Scientist: What surface does the binder cover on this Knr4/Smi1-like domain-containing protein from Cystobacterineae? These are the starting sequences.

Target: MLDGLDCRAMAAITNIATQIRQHWLERHLNVQPVAMKELVDAWRSLPGVLPEEYEAFLRIAGLPTDEDAQGFRFWLPGELRATADVLRDAGYGCNATEASVIFVDYFQQSWWYALWVSGPWKGYVSLVLGTKSGNDPRFPLGSLEEFLLAYIKDDEEFLCRGMPKKGEER

Binder, a 69-residue minibinder: PKELTLTIENAEGETKTFRVPKSTLKTRSDAAASVKTILQEAEEFDPEGNDMAGLFKFAKELMEVADAQ

The predicted pose of the binder on its target:
Amino acid sequence: MLDGLDCRAMAAITNIATQIRQHWLERHLNVQPVAMKELVDAWRSLPGVLPEEYEAFLRIAGLPTDEDAQGFRFWLPGELRATADVLRDAGYGCNATEASVIFVDYFQQSWWYALWVSGPWKGYVSLVLGTKSGNDPRFPLGSLEEFLLAYIKDDEEFLCRGMPKKGEER
Amino acid sequence: PKELTLTIENAEGETKTFRVPKSTLKTRSDAAASVKTILQEAEEFDPEGNDMAGLFKFAKELMEVADAQ
């Protein structure tokens, strides 16, 4: 099960990472290679194990140094932080029992996207809001590759799905 | 128009309109501060609401105005 998912997930990440690199270059972003040593070193202070799909994404695509024209900013390895730490610094609590890592913010940290690194949602991305109802990122939007695909397509419905209202979880 | 507006509706059908004067949008940081304030006020007005699509679109409009300065 996981081995088969890992193989398809890695193939999907390789394809989308290539598309994202091209997406950034076409938009004239300053895309820099990511040193895997820096990523591994940064992850020593982060929860969970460095996800293979995330490492592959960064290795293939690199990262822009600045936010893009739409307001998304992918965090450099030295900027990565556990979600609980980001929310605490912004003045909010975090109720999640599993660990996730913020790797993207929107519009100068108006909200964030977190990659789960433990628990049943490992490898999935959640929207994180700095509000009472939105400071618990337990409801994922989708997998890392689904998130990245939605990002280059500017799929607003996918990218901005909020926490479900009472009754909508079902 | 001299201001940008976003109107949201709660479960009772009541509406609230957020107004951001274009003159206050000198930088992206100004626009982002407006978005953060609106997030807090929207949660208070409609705690069961999830109109993130409206806010996402509004943030783009604020960003475009700020970038034009």

Colleague: It lays two helices and their connecting loop across an aromatic patch, the target's F72, Y106, F107 and W111, whose rim includes the acidic E67, D154 and E156. Every residue we discuss numbered below 67 is the binder's, and the rest are the target's. All structures and binding changes here are computed predictions, with no laboratory measurement behind them.

Scientist: The starting design is the current lead. What does A31V+A59V+M63Y do to it?

Colleague: The predicted effect is strongly negative. All three helical positions originally touch the target's F107. Y63 still does, but V31 loses its contact, V59 shifts to W111, and the binder's A32 and V35 also come away from F107. The added bulk probably crowds a close fit, though no single mutation can be blamed.

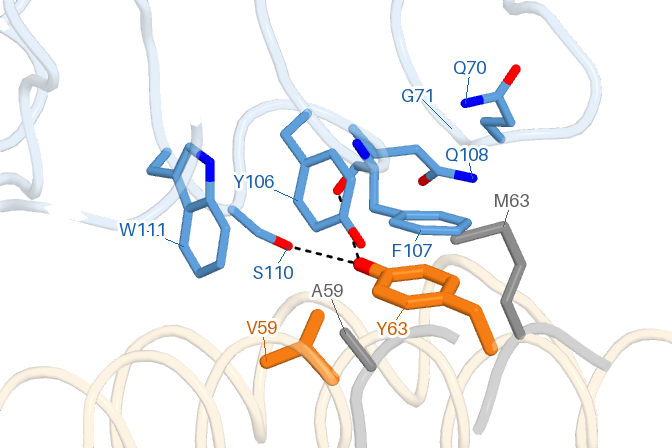
M63Y and A59V near the target's Y106, F107 and W111, with old side chains gray, new ones orange and target residues blue. The close-ups each come from a single predicted structure, whose polar contacts are dashed; the text counts only contacts that most of the models share.

Scientist: What about E48D, in the loop?

Colleague: Predicted binding is essentially unchanged. Glutamate only grazes the target's K165, and the shorter aspartate stays just as peripheral, so the current lead stands.

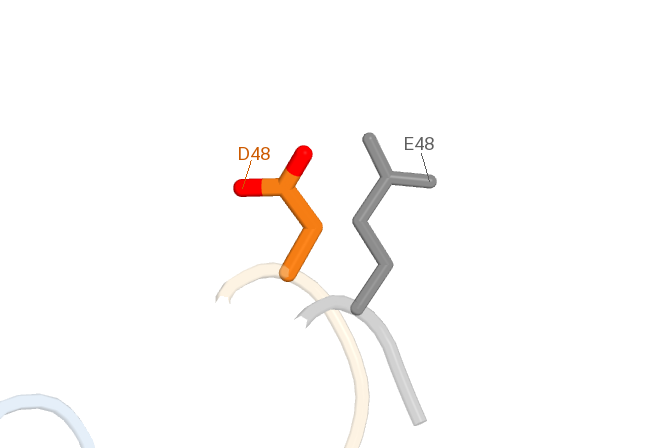
E48D, with no target residue close enough to draw.

Scientist: And R28Y+E48Q+F56T?

Colleague: That is a far poorer predicted binder, and its placement is too uncertain to read contacts from. In the current lead, R28 on the first helix forms a salt bridge with the target's E67, while F56 on the second nestles among F72, Y106 and W111. Losing both the charge and the ring plausibly removes two anchors.

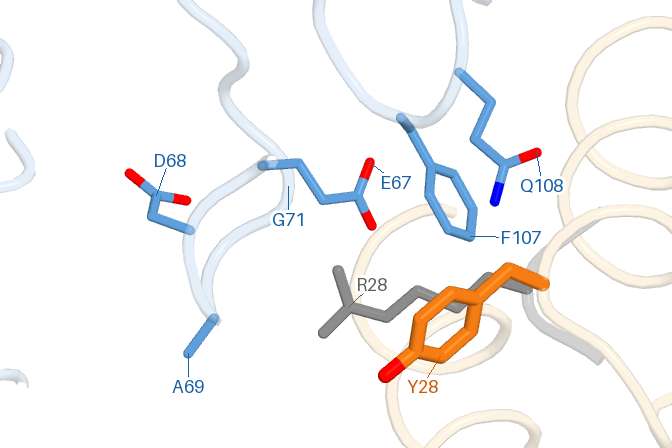
R28Y, laid onto the starting design's pose, near the target's E67, D68 and A69.

Scientist: How does R28Y+L39M+E48D fare?

Colleague: It is predicted to impair binding severely. Y28 hydrogen-bonds to the target's E67, but arginine's salt bridge and its bonds to the D68 and A69 backbone disappear. M39, on the same helix, trades T131 for S110, W111 and L129. Since E48D alone is neutral, suspicion falls on the other two.

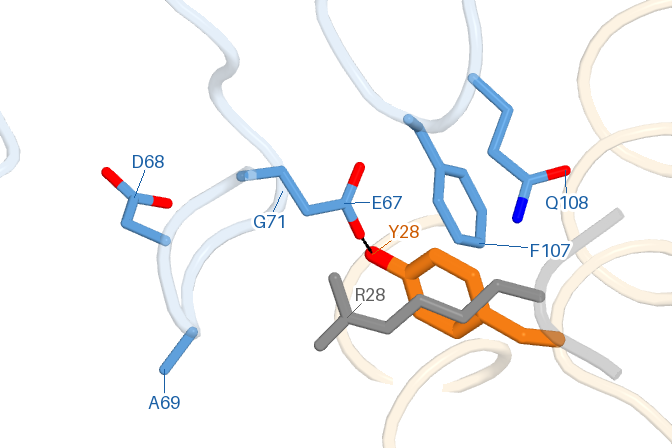
R28Y beside the target's E67, F107 and Q108.

Scientist: What does E48Q do alone?

Colleague: The predicted effect is negligible. Glutamine merely brushes the target's M163, and the missing negative charge seems not to matter.

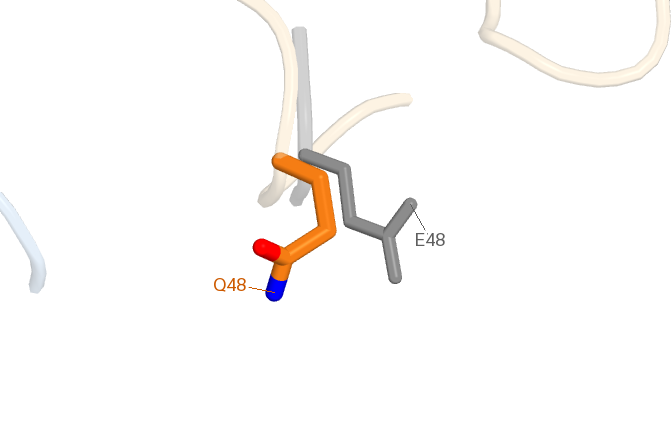
E48Q, with no target residue within drawing range.

Scientist: How about A32G+Q40N+A59P?

Colleague: The design is a much poorer predicted binder. G32 loses alanine's snug contact with the target's F107. On the same helix, the shorter N40 keeps the hydrogen bond to Y92 but loses the one to the G130 backbone. P59 still meets the aromatic patch, but proline and glycine both tend to destabilize helices, which may add to the cost.

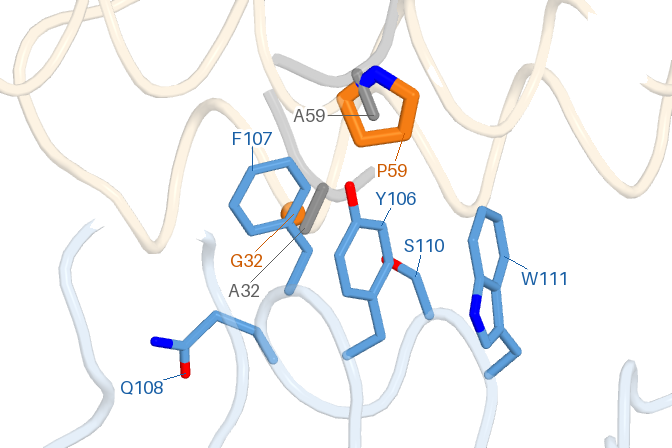
A59P and A32G near the target's Y106, F107 and W111.

Scientist: What happens with M52Y, in the loop?

Colleague: Predicted binding stays about level. Methionine rests against the target's W111, L129 and C160. Tyrosine keeps L129, gives up W111, and bonds to C160 backbone to backbone. Nearby, the binder's N50 gains contacts while E43 loses some, so the changes may cancel. The current lead stays.

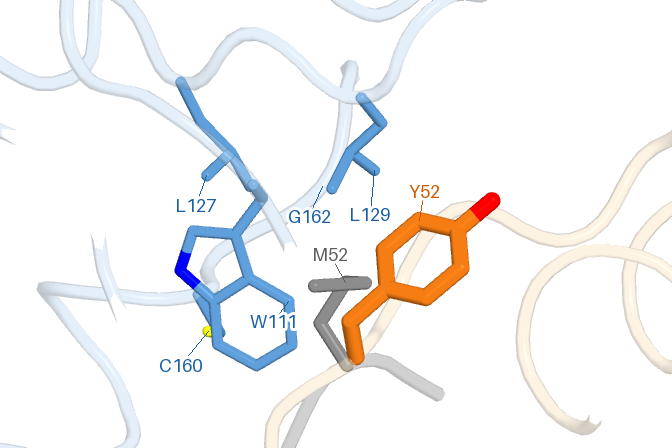
M52Y among the target's W111, L129 and C160.

Scientist: And L39E+N50T+M63H?

Colleague: Here the predicted effect is heavily negative. L39 leans on the target's T131, whereas E39 makes only faint contacts and brings a charge near the hydrophobic W111 and L129, which is probably unfavorable. H63 keeps F107 but loses methionine's contacts with Q70 and G71. Neither residue at loop position 50 engages the target consistently.

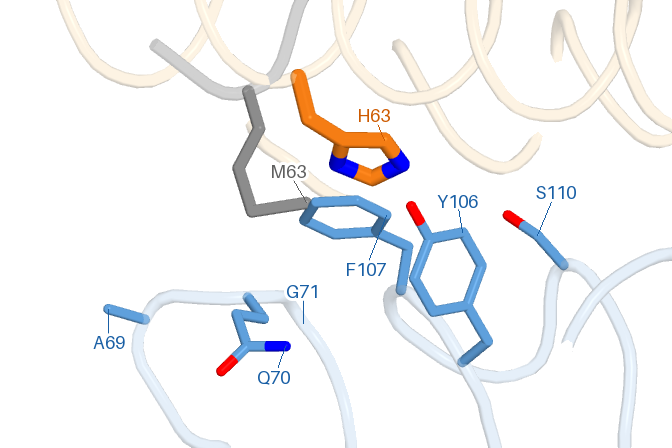
M63H near the target's Q70, G71 and F107.

Scientist: What of S29K+E48D+M63Y?

Colleague: Those mutations are predicted to impair binding greatly. K29, on the first helix, loses serine's hydrogen bond to the target's Q108. Y63 touches F107 without Q70 or G71, and the binder's M52 and L55 come off W111. Flexible methionine may fit position 63 better than a ring, although that swap never appears alone.

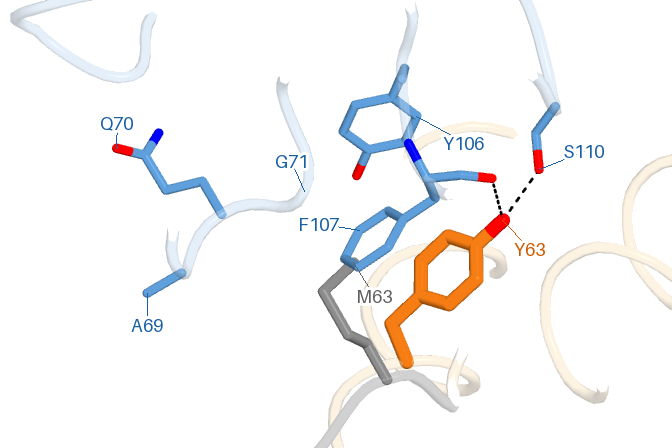
M63Y beside the target's Q70, G71 and F107.

Scientist: How does R28Y+N50A+A59V compare?

Colleague: It is a far poorer predicted binder. Y28 again lacks arginine's salt bridge and backbone bonds, and A50 only skims the target's K165. V59 adds W111 to alanine's contacts with Y106 and F107, so touching more residues is no guarantee of a better prediction.

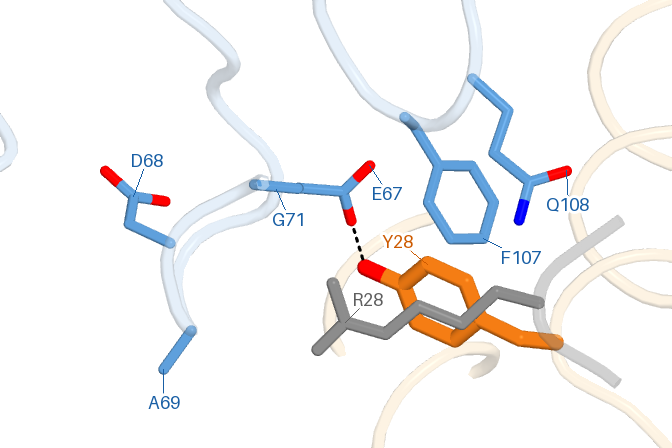
R28Y near the target's E67, D68 and F107.

Scientist: And S29H+K36Y+M52F?

Colleague: The predicted effect is sharply negative. H29 preserves the hydrogen bond to the target's Q108, but Y36, on the same helix, loses lysine's bond to that residue's backbone and its close contact with S110. F52 retains only L129. Because tyrosine is tolerated at 52, K36Y is a reasonable suspect, though unproven.

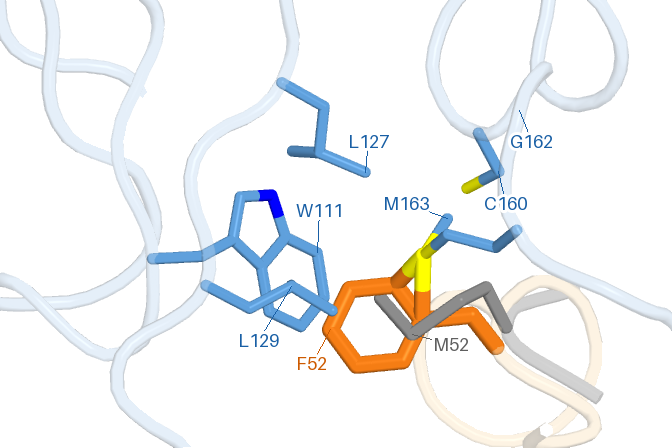
M52F near the target's W111, L129 and C160.

Scientist: What does F56Y do?

Colleague: It is predicted to improve binding, and this design becomes the current lead. The ring keeps phenylalanine's contacts with the target's F72, Y106, W111, E156 and C160, and adds a hydrogen bond to D154. The binder's K57 also gains a salt bridge with E156. Tyrosine seems to suit a pocket with aromatic walls and an acidic edge that can accept its hydroxyl.

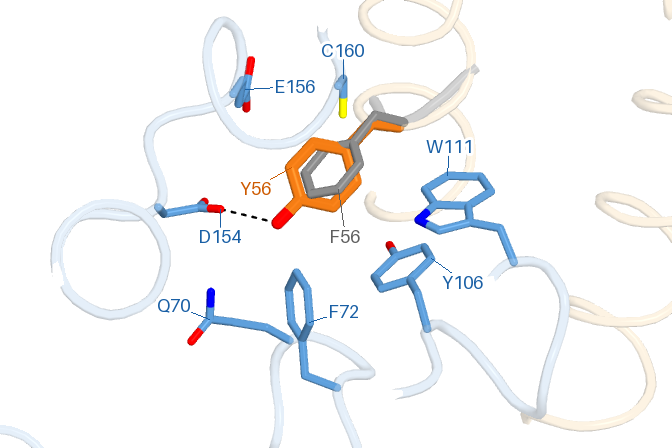
F56Y among the target's F72, Y106, W111 and D154.

Scientist: With Y56 carried forward, what about Q40L+K57S+K60M?

Colleague: The result is a much poorer predicted binder than the current lead. Leucine cannot make glutamine's hydrogen bonds to the target's Y92 and G130. On the second helix, S57 reduces a salt bridge with E156 to a hydrogen bond, and M60 gives up salt bridges with D154 and E156. Stripping these polar partners likely explains the drop.

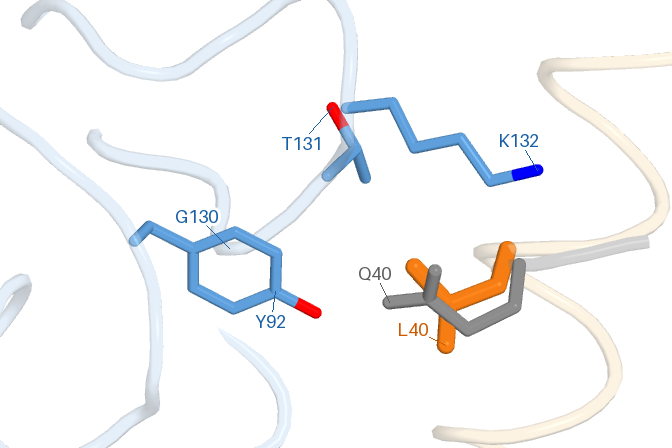
Q40L near the target's Y92, G130, T131 and K132.

Scientist: And K36E+L39V+K60F?

Colleague: That combination is predicted to impair binding badly, and the binder cannot be placed reliably. It removes the lysines that bond to the target's Q108 backbone and pair with D154 and E156, and it shortens the side chain against T131. Any of these could contribute.

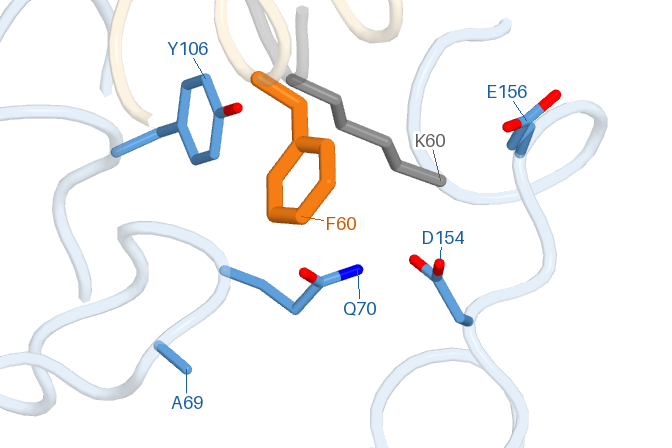
K60F near the target's Y106, D154 and E156.

Scientist: What about reversing a charge with E48R?

Colleague: The predicted effect is close to neutral, so the current lead stays. Arginine just grazes the target's K166, and the binder's Q40 loses its bond to G130 without evident cost. Acidic, neutral and basic residues all fare alike at 48, probably because it lies at the fringe.

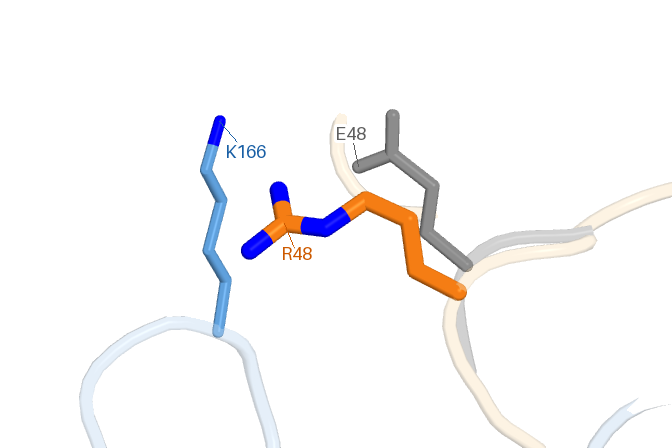
E48R near the target's K166.

Scientist: How does E43S+G49N+A53V do?

Colleague: It is a better predicted binder and becomes the current lead. On the second helix, alanine scarcely reaches the target's C160, while V53 sits against E156, E157 and C160, perhaps filling a gap. S43, on the first helix, keeps contact with T131 but sheds glutamate's hydrogen bonds to T131, K132 and S133. Loop position 49 has no consistent contact before or after. V53 is the likeliest contributor, but no design separates the three.

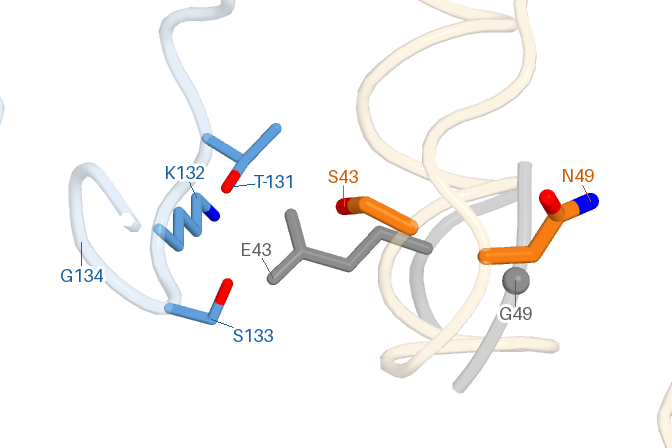
E43S and G49N, with the target's T131, K132, S133 and G134.

Scientist: Which design is best overall?

Colleague: That one, carrying E43S+G49N+A53V+F56Y. It is a far better predicted binder than the start, and its interface is modelled with confidence.

Its sequence is: PKELTLTIENAEGETKTFRVPKSTLKTRSDAAASVKTILQEASEFDPENNDMVGLYKFAKELMEVADAQ

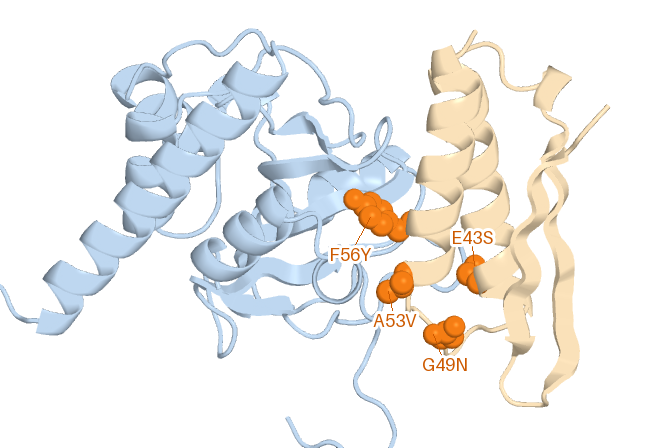
The whole final complex, with the target pale blue, the binder pale orange and side chains that differ from the start as orange spheres.

Scientist: So what does this target want from a binder?

Colleague: The predictions favor a close hydrophobic fit ringed by polar partners. The binder's A31, A32, V35, A59 and M63 surround the target's F107, while M52 and L55 cover W111 and L39 meets L129. The best-supported choice is tyrosine at 56, which fills the aromatic pocket and bonds to D154. Valine at 53 may extend that fit.

At the rim, they favor positive side chains facing the target's acids: R28 for E67, and K57 and K60 for the D154 and E156 pair. S29 and K36 supply hydrogen bonds to Q108, and Q40 to Y92. Position 48 is permissive, and 52 accepts tyrosine.

They disfavor extra bulk around F107, glycine or proline in the contacting helices, a negative charge at 39, and removal of the rim's salt bridges and hydrogen bonds at 28, 36, 40 and 60. Those warnings come from combined mutations, so each is an inference.